Side-chain swaps in a minibinder against a BLUF domain protein

The target is a BLUF domain-containing protein from Pirellulales.

Target sequence: MLKQVLYSSTANTDITMRDVLEIIRVSHNRNSKSGLTGGLLFLDGYFYQLLEGIPSDVDAAMQRIQRDWRHHDVHVRRQQRVTSPVFTDDWMALRSDAQIPTEVLQEYHYQPGMPAERYQADDLFAFLIACFENELHQQMVH

Starting binder sequence: MSEEERRLDDSQVLLLLRILAYLSSKDAFLILNVDELPGVREIARRRLEEAARRYMADHGPSPAVMEAVRIYFAR

Backbone model:
């Protein structure tokens, strides 16, 4: 039995791009040590992450994420219990604007700079899944 | 490391983020932790260069991408 959490957050404007890279590094290290899996989008100053694993490990990770000074407005958008992870082979798959097909951005009506809370949670979840579709498609087939 | 921070500007870090998104979590971990992991520097460099080439195959040639890779490993 696993817990799955989708959150969004806003990168602080007074941090450097190296601080963003450090958030990503810390997330990889945490997930690798705790057996967590997930996917992370960094788009237009916003983080969107699906995080999956044993409930106590997910809860501990979320506490650390919420305390990180380099972002704010951390909102849990969706959480549920699941029998299997969406991301089976990745501690944290990463996508940026450079890797997302234009068709996905258009299909989900992504608007650069729109605050994350303006998206409904189920739409955001579907958008995140579509951004990782090649990786997730391979996992679902096999 | 403040010296490494001063050598990479924000645009170069953004390019590194875009390149890292082409990597598996395992390869990204090696690159992000290259200073803490003994003996991985050459393989981490090769993985990042391979990802940079994939990025440029999608988005066109970019000397800035290869410069960011070079500076990241120049220490």
């Amino acid at each position: 039995m696993l817990k799955q959490v989708l959150y969004s957050s806003t990168a602080n404007t007074d941090i450097t791009m190296r601080d963003v890279l450090e958030i990503i590094r810390v997330s990889h290290n945490r997930n690798s040590k705790s057996g967590l899996t997930g996917g992370l989008l960094f788009l237009d100053g916003y983080f969107y992450q699906l995080l999956e694993g044993i409930p106590s490990d997910v809860d501990a990770a979320m506490q650390r994420i919420q305390r990180d000074w380099r972002h704010h407005d951390v909102h849990v958008r969706r959480q549920q219990r699941v029998t299997s992870p969406v991301f089976t082979d990745d501690w944290m798959a990463l996508r940026s604007d450079a890797q997302i097909p234009t068709e996905v951005l258009q299909e989900y009506h992504y608007q650069p700079g729109m605050p994350a809370e303006r998206y409904q949670a189920d739409d955001l979840f579907a958008f995140l899944i579509a951004c990782f579709e090649n990786e997730l498609h391979q996992q679902m087939v096999h | 490391m403040s010296e490494e921070e001063r050598r990479l500007d924000d645009s170069q870090v953004l390019l590194l983020l875009r390149i890292l998104a082409y990597l598996s979590s395992k390869d990204a971990f090696l690159i992000l932790n290259v200073d803490e992991l003994p003996g991985v520097r050459e393989i981490a460099r090769r993985r990042l260069e391979e990802a940079a080439r994939r990025y440029m195959a999608d988005h066109g040639p970019s000397p800035a991408v290869m410069e960011a890779v070079r500076i990241y490993f120049a220490r």

All structures here are computed, and each effect on binding is estimated from them rather than measured.

1. The first design applies R18M+Y55I+H59L to the starting binder. All three original residues touch target A98, and binder R18 also forms a salt bridge with target D97. Predicted affinity decreases sharply, and the binder can no longer be placed reliably. Hydrophobic replacements probably sacrifice useful polar contacts, though no single swap can be blamed.

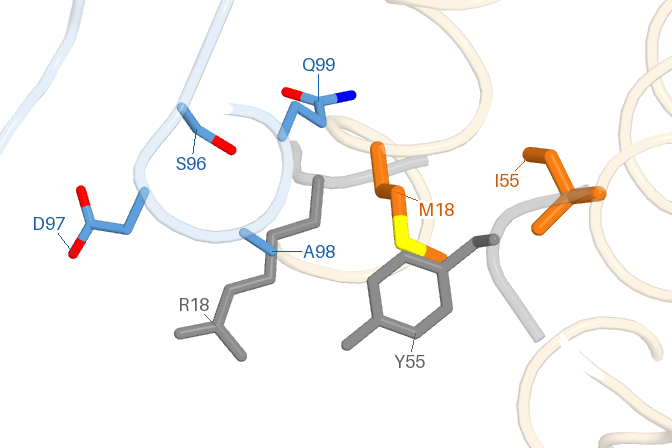
R18M and Y55I near target D97, A98 and Q99, with old side chains in gray, new ones in orange and target residues in blue. In every panel, a dashed line is a polar contact in that particular model; a bond that most other predictions lack is treated as absent in the text.

2. Again from the start, L17F replaces a helix 2 leucine lying against target V20, L21, I24 and F42. The result is a large increase in predicted affinity, making this the best design so far. The phenylalanine keeps those partners and adds target M17 and S96, suggesting that its ring fills a mostly hydrophobic patch more completely.

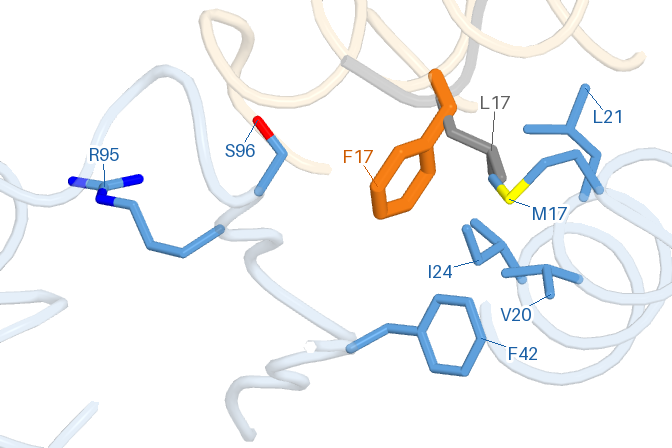
L17F among target M17, V20, L21, I24, F42 and S96.

3. With F17 carried forward, R6M changes a helix 1 arginine that only grazes target R18. Predicted affinity decreases greatly, with no dependable model of the complex. So slight a contact does not explain the loss.

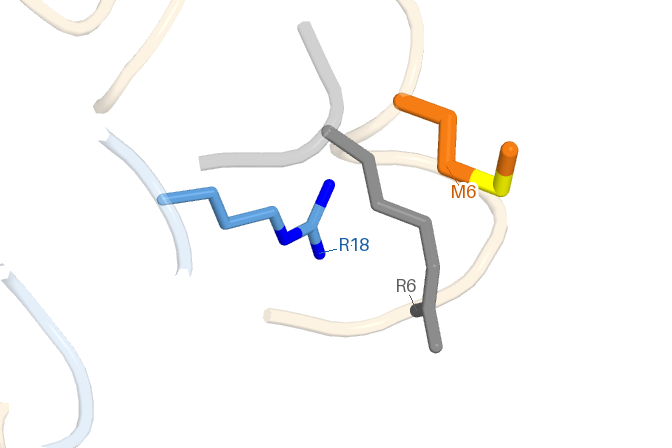
R6M beside target R18.

4. Binder L32 rests on target I24 and R25, and L32V shortens it. A steep decrease in predicted affinity follows, and the binding position becomes uncertain. Valine may fail to span the gap, and its branching next to the backbone is less suited to a helix.

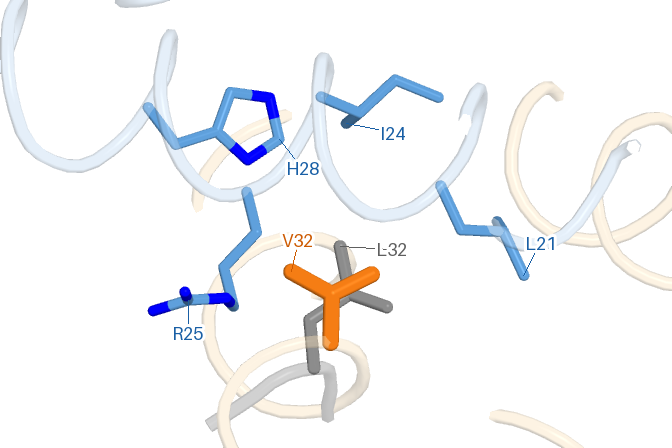
L32V near target L21, I24, R25 and H28.

5. The swap L8I alters a loop residue whose backbone hydrogen-bonds to target R18. Predicted affinity decreases markedly. The bond survives, but binder M1 and E5 lose contacts with target R18, and binder L16 leaves target L21. The new shape may shift the segments on either side of the loop.

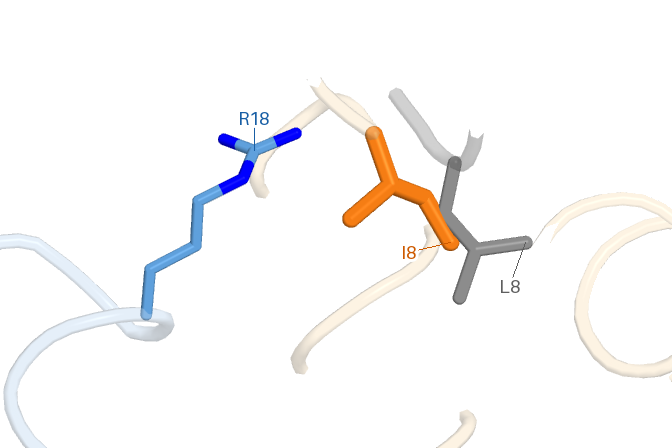
L8I beside target R18.

6. In N33L, leucine replaces an asparagine lying against target R25. This brings a large decrease in predicted affinity and leaves the complex poorly defined. The asparagine hydrogen-bonds to target R25 and N29 in the starting design, so the site may need a polar group.

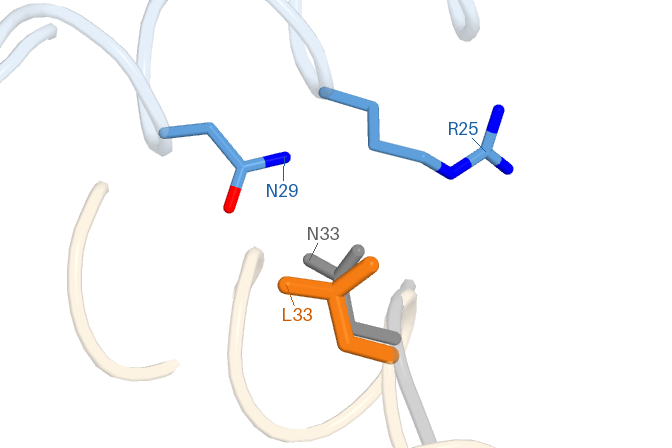
N33L, overlaid on the earlier design's pose, near target R25 and N29.

7. The next design is L16I+A21E+A28N. Binder L16 touches target L21, binder A21 sits against target L94 and R95, and binder A28 skims target H28. Predicted affinity decreases strongly, and no reliable arrangement emerges. Glutamate could crowd the space around position 21, but the other swaps may also contribute.

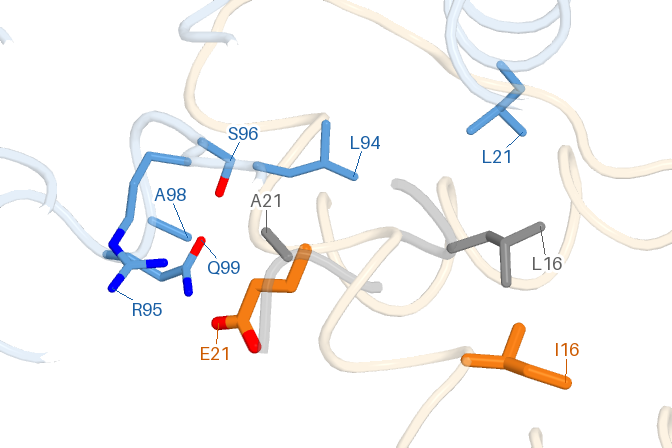
A21E and L16I, overlaid on the earlier design's pose, near target L21, L94 and R95.

8. On its own, R18A trims the binder arginine that pairs with target D97 and lies on target A98. Predicted affinity decreases steeply, and the binder's placement is unresolved. Losing the salt bridge is a likely cause, which would also fit the result of design 1.

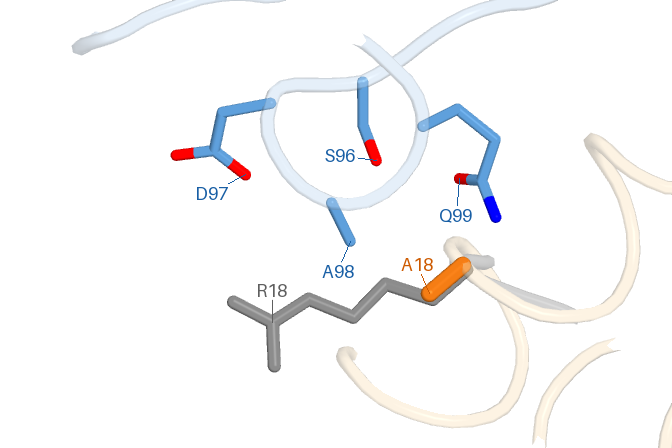
R18A near target D97, A98 and Q99.

9. In F17L+A21P+D35R, the swaps affect the ring in the target's hydrophobic patch, the alanine against target L94 and R95, and an aspartate with no consistent target partner. The decrease in predicted affinity is large. Binder L17 reaches only target M17 and L21, the proline touches target Q99, and the new arginine finds no lasting contact. The salt bridge to target D97 also disappears. Proline may distort helix 2, compounding the loss of the ring.

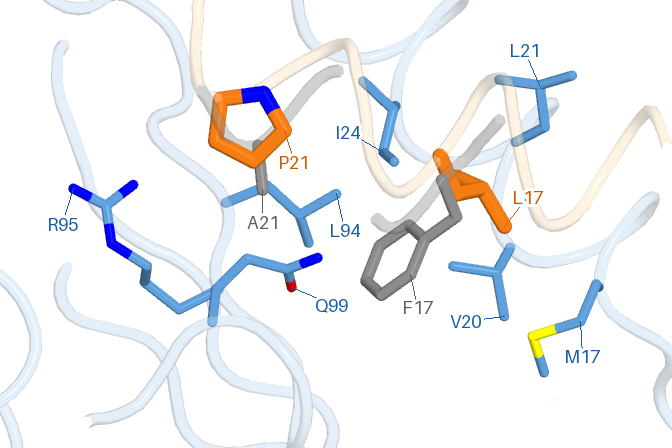
F17L and A21P near target M17, L21, L94, R95 and Q99.

10. The swap S25H replaces a serine that hydrogen-bonds to target D90 and to the backbone of target W91, M92 and A93. Predicted affinity decreases greatly, with no trustworthy bound structure. A small hydroxyl can approach a backbone closely, whereas a histidine ring probably cannot fit here.

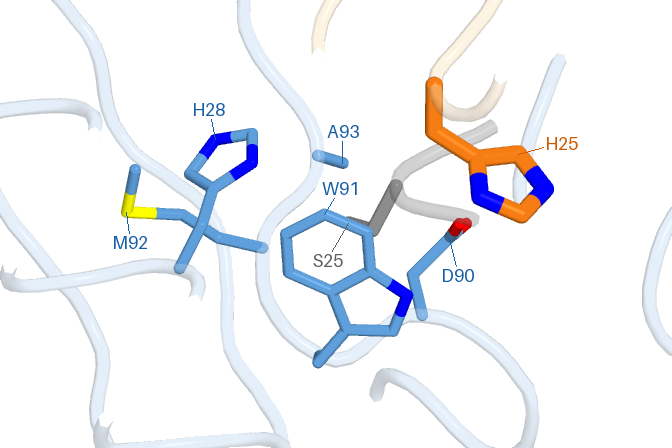
S25H near target D90, W91, M92 and A93.

11. Binder Y22 leans on target Q99, and Y22S removes its ring. There is a pronounced decrease in predicted affinity. Serine still touches that glutamine, while a backbone hydrogen bond to it shifts from binder A21 to binder R18. The smaller side chain may cover too little surface or support the helix less well.

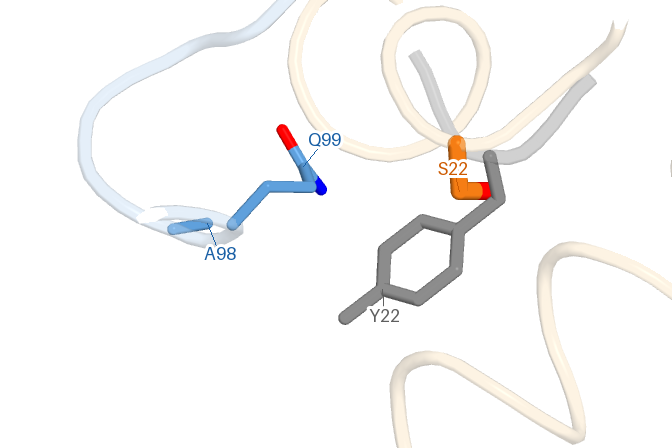
Y22S beside target A98 and Q99.

12. The combination L14R+Y22F+S25Q changes residues that contact, respectively, target M17, target Q99 and the target's D90 to A93 stretch. Predicted affinity decreases sharply, and the new contacts cannot be assigned. Crowding at position 25 would agree with design 10, although its share is not isolated.

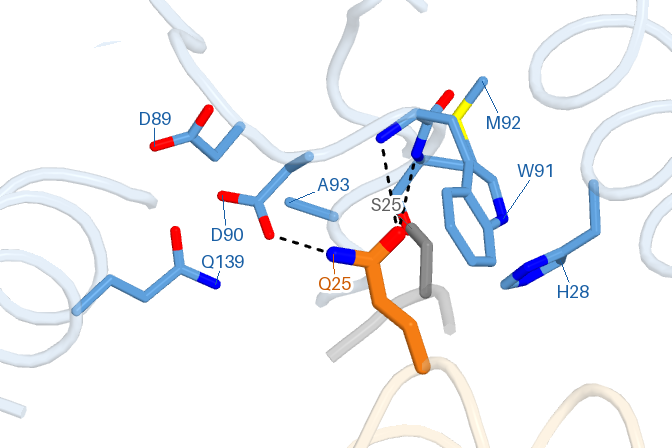
S25Q near target H28, D90, W91, M92 and A93.

13. Next comes E5A+A21G+A28I. The backbone of binder E5 bonds to target R18, binder A21 meets target L94, R95 and Q99, and binder A28 hardly reaches target H28. Predicted affinity increases, and all three swaps join F17 in the best design so far. Binder A5 keeps the backbone bond, the glycine's backbone bonds to target R95, and the isoleucine settles against target H28 and L94. Glycine may permit a closer approach while isoleucine fills a gap, but the gain belongs to the set.

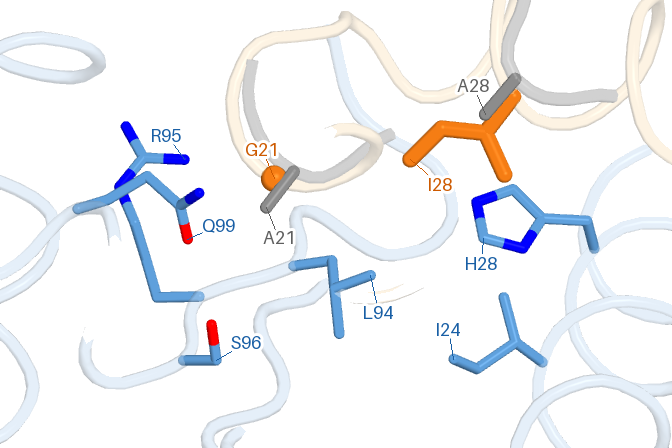
A21G and A28I near target H28, L94, R95 and Q99.

14. In this new background, N33Y replaces an asparagine that hydrogen-bonds to target R25 and N29. Predicted affinity is essentially unchanged, so asparagine stays. Tyrosine lies against both partners and bonds to the backbone of target R25. Its ability to hydrogen-bond may explain why it is tolerated where leucine is not.

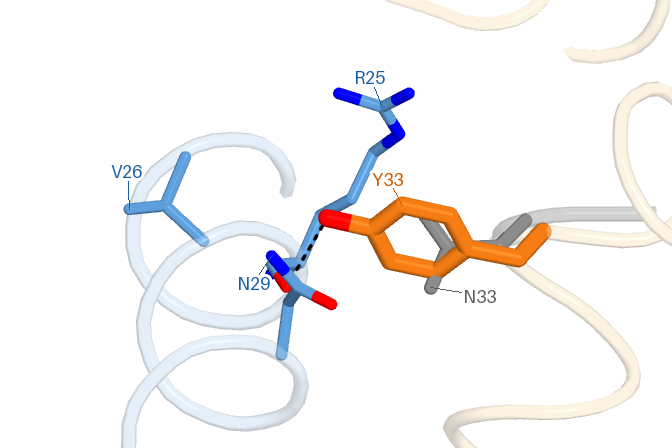
N33Y near target R25, V26 and N29.

15. The swap D9I changes a loop aspartate in marginal contact with target R18. Predicted affinity decreases substantially. The isoleucine's contact is just as faint, but binder M1 and A5 lose their contacts with target R18, and binder M1 its bond to target E22. Aspartate may help shape the loop that positions helix 1.

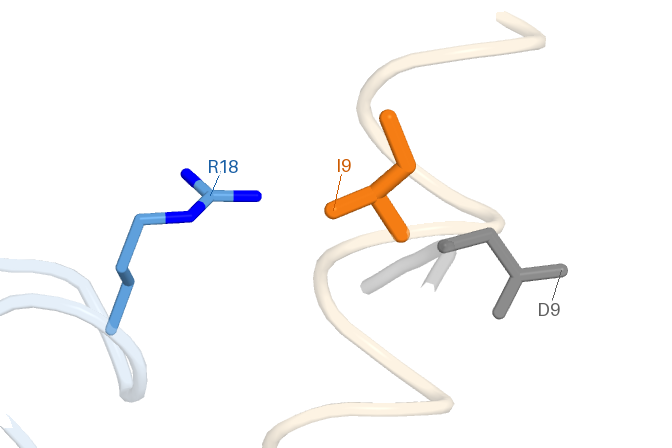
D9I beside target R18.

16. Binder V13 contacts target M17, R18 and L21, and V13A makes it smaller. An increase in predicted affinity makes this the best design so far. Alanine gives up target L21, while binder D10 trades its salt bridge with target R18 for packing against target M17 and a bond to that residue's backbone. Less bulk may let helix 2 seat better, outweighing backbone bonds lost by binder M1 and A5.

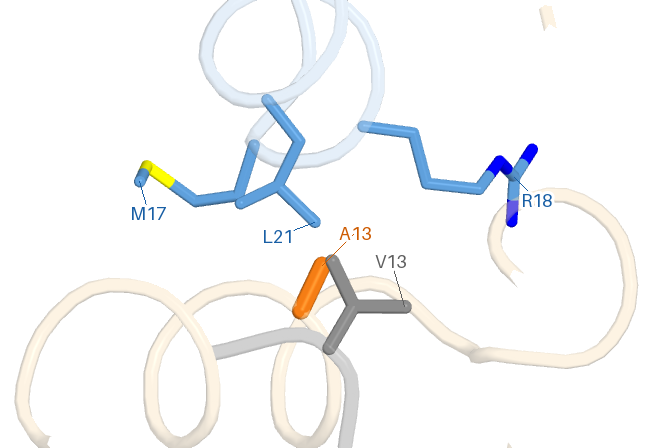
V13A near target M17, R18 and L21.

17. With A13 retained, Y22H replaces a tyrosine that now bonds to the backbone of target A98 as well as touching target Q99. Predicted affinity holds about level, and tyrosine is kept. Histidine only brushes the glutamine, so the contacts do not explain why it fares better than serine did. A ring may matter, though the two backgrounds differ.

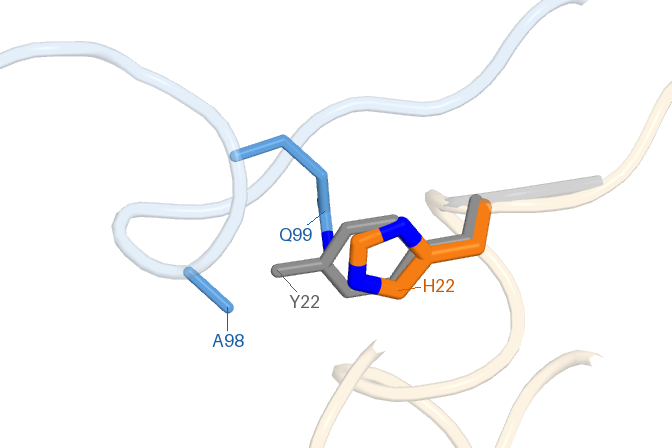
Y22H beside target A98 and Q99.

18. In A5I+L8V+L14S, the original alanine grazes target R18, the loop leucine bonds to that arginine through its backbone, and binder L14 touches target M17. Little changes in predicted affinity, and the swaps are not carried forward. Valine and serine preserve the old contacts, while isoleucine lies against target R18 and L21. Given the result for L8I, this added packing may offset a cost elsewhere.

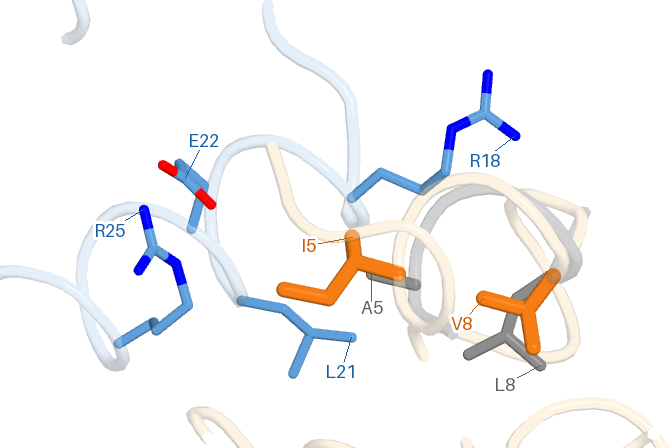
A5I and L8V near target R18, L21 and E22.

19. The swap F29W enlarges a ring resting against target H28, N29 and W91. Predicted affinity stays about the same, so phenylalanine remains. Tryptophan keeps these neighbors and adds a hydrogen bond to target N29, but binder K26 loses touch with target W91. The gain and loss may cancel.

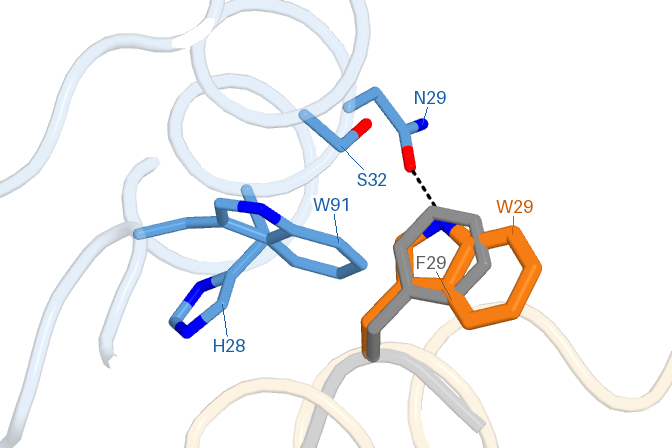
F29W near target H28, N29 and W91.

The best design overall is design 16, which carries E5A+V13A+L17F+A21G+A28I and has much higher predicted affinity than the start.

Final binder sequence: MSEEARRLDDSQALLLFRILGYLSSKDIFLILNVDELPGVREIARRRLEEAARRYMADHGPSPAVMEAVRIYFAR

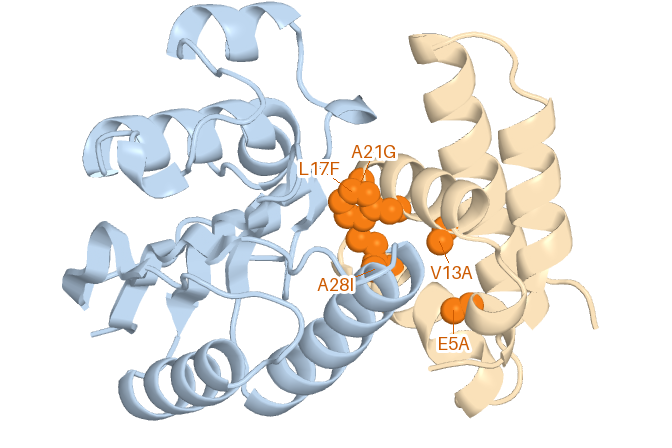
The final complex, with the target in pale blue, the binder in pale orange and side chains that differ from the start as orange spheres.

Against this target, the predictions favor an interface carried mainly by binder helices 2 and 3. The clearest preference is for phenylalanine at binder position 17, facing target M17, V20, I24 and F42. Further packing comes from leucine at binder position 32 and an aromatic ring at 29. Among the binder's polar contacts, the models favor arginine at 18 to pair with target D97, a small serine at 25 against target D90 to A93, and a side chain able to hydrogen-bond at 33, near target R25 and N29. Tyrosine and histidine serve about equally at 22. Small residues suit other parts of helix 2: alanine at 13 helps by itself, while glycine at 21 is supported only together with alanine at 5 and isoleucine at 28.

The predictions argue against enlarging binder S25, shortening binder R18 or L32, and placing serine at 22 or leucine at 33. Glutamate and proline at 21 are suspect, although each appears only alongside other swaps. The binder's edge also calls for care, since R6M, L8I and D9I each greatly decrease predicted affinity even though those side chains have little direct contact with the target.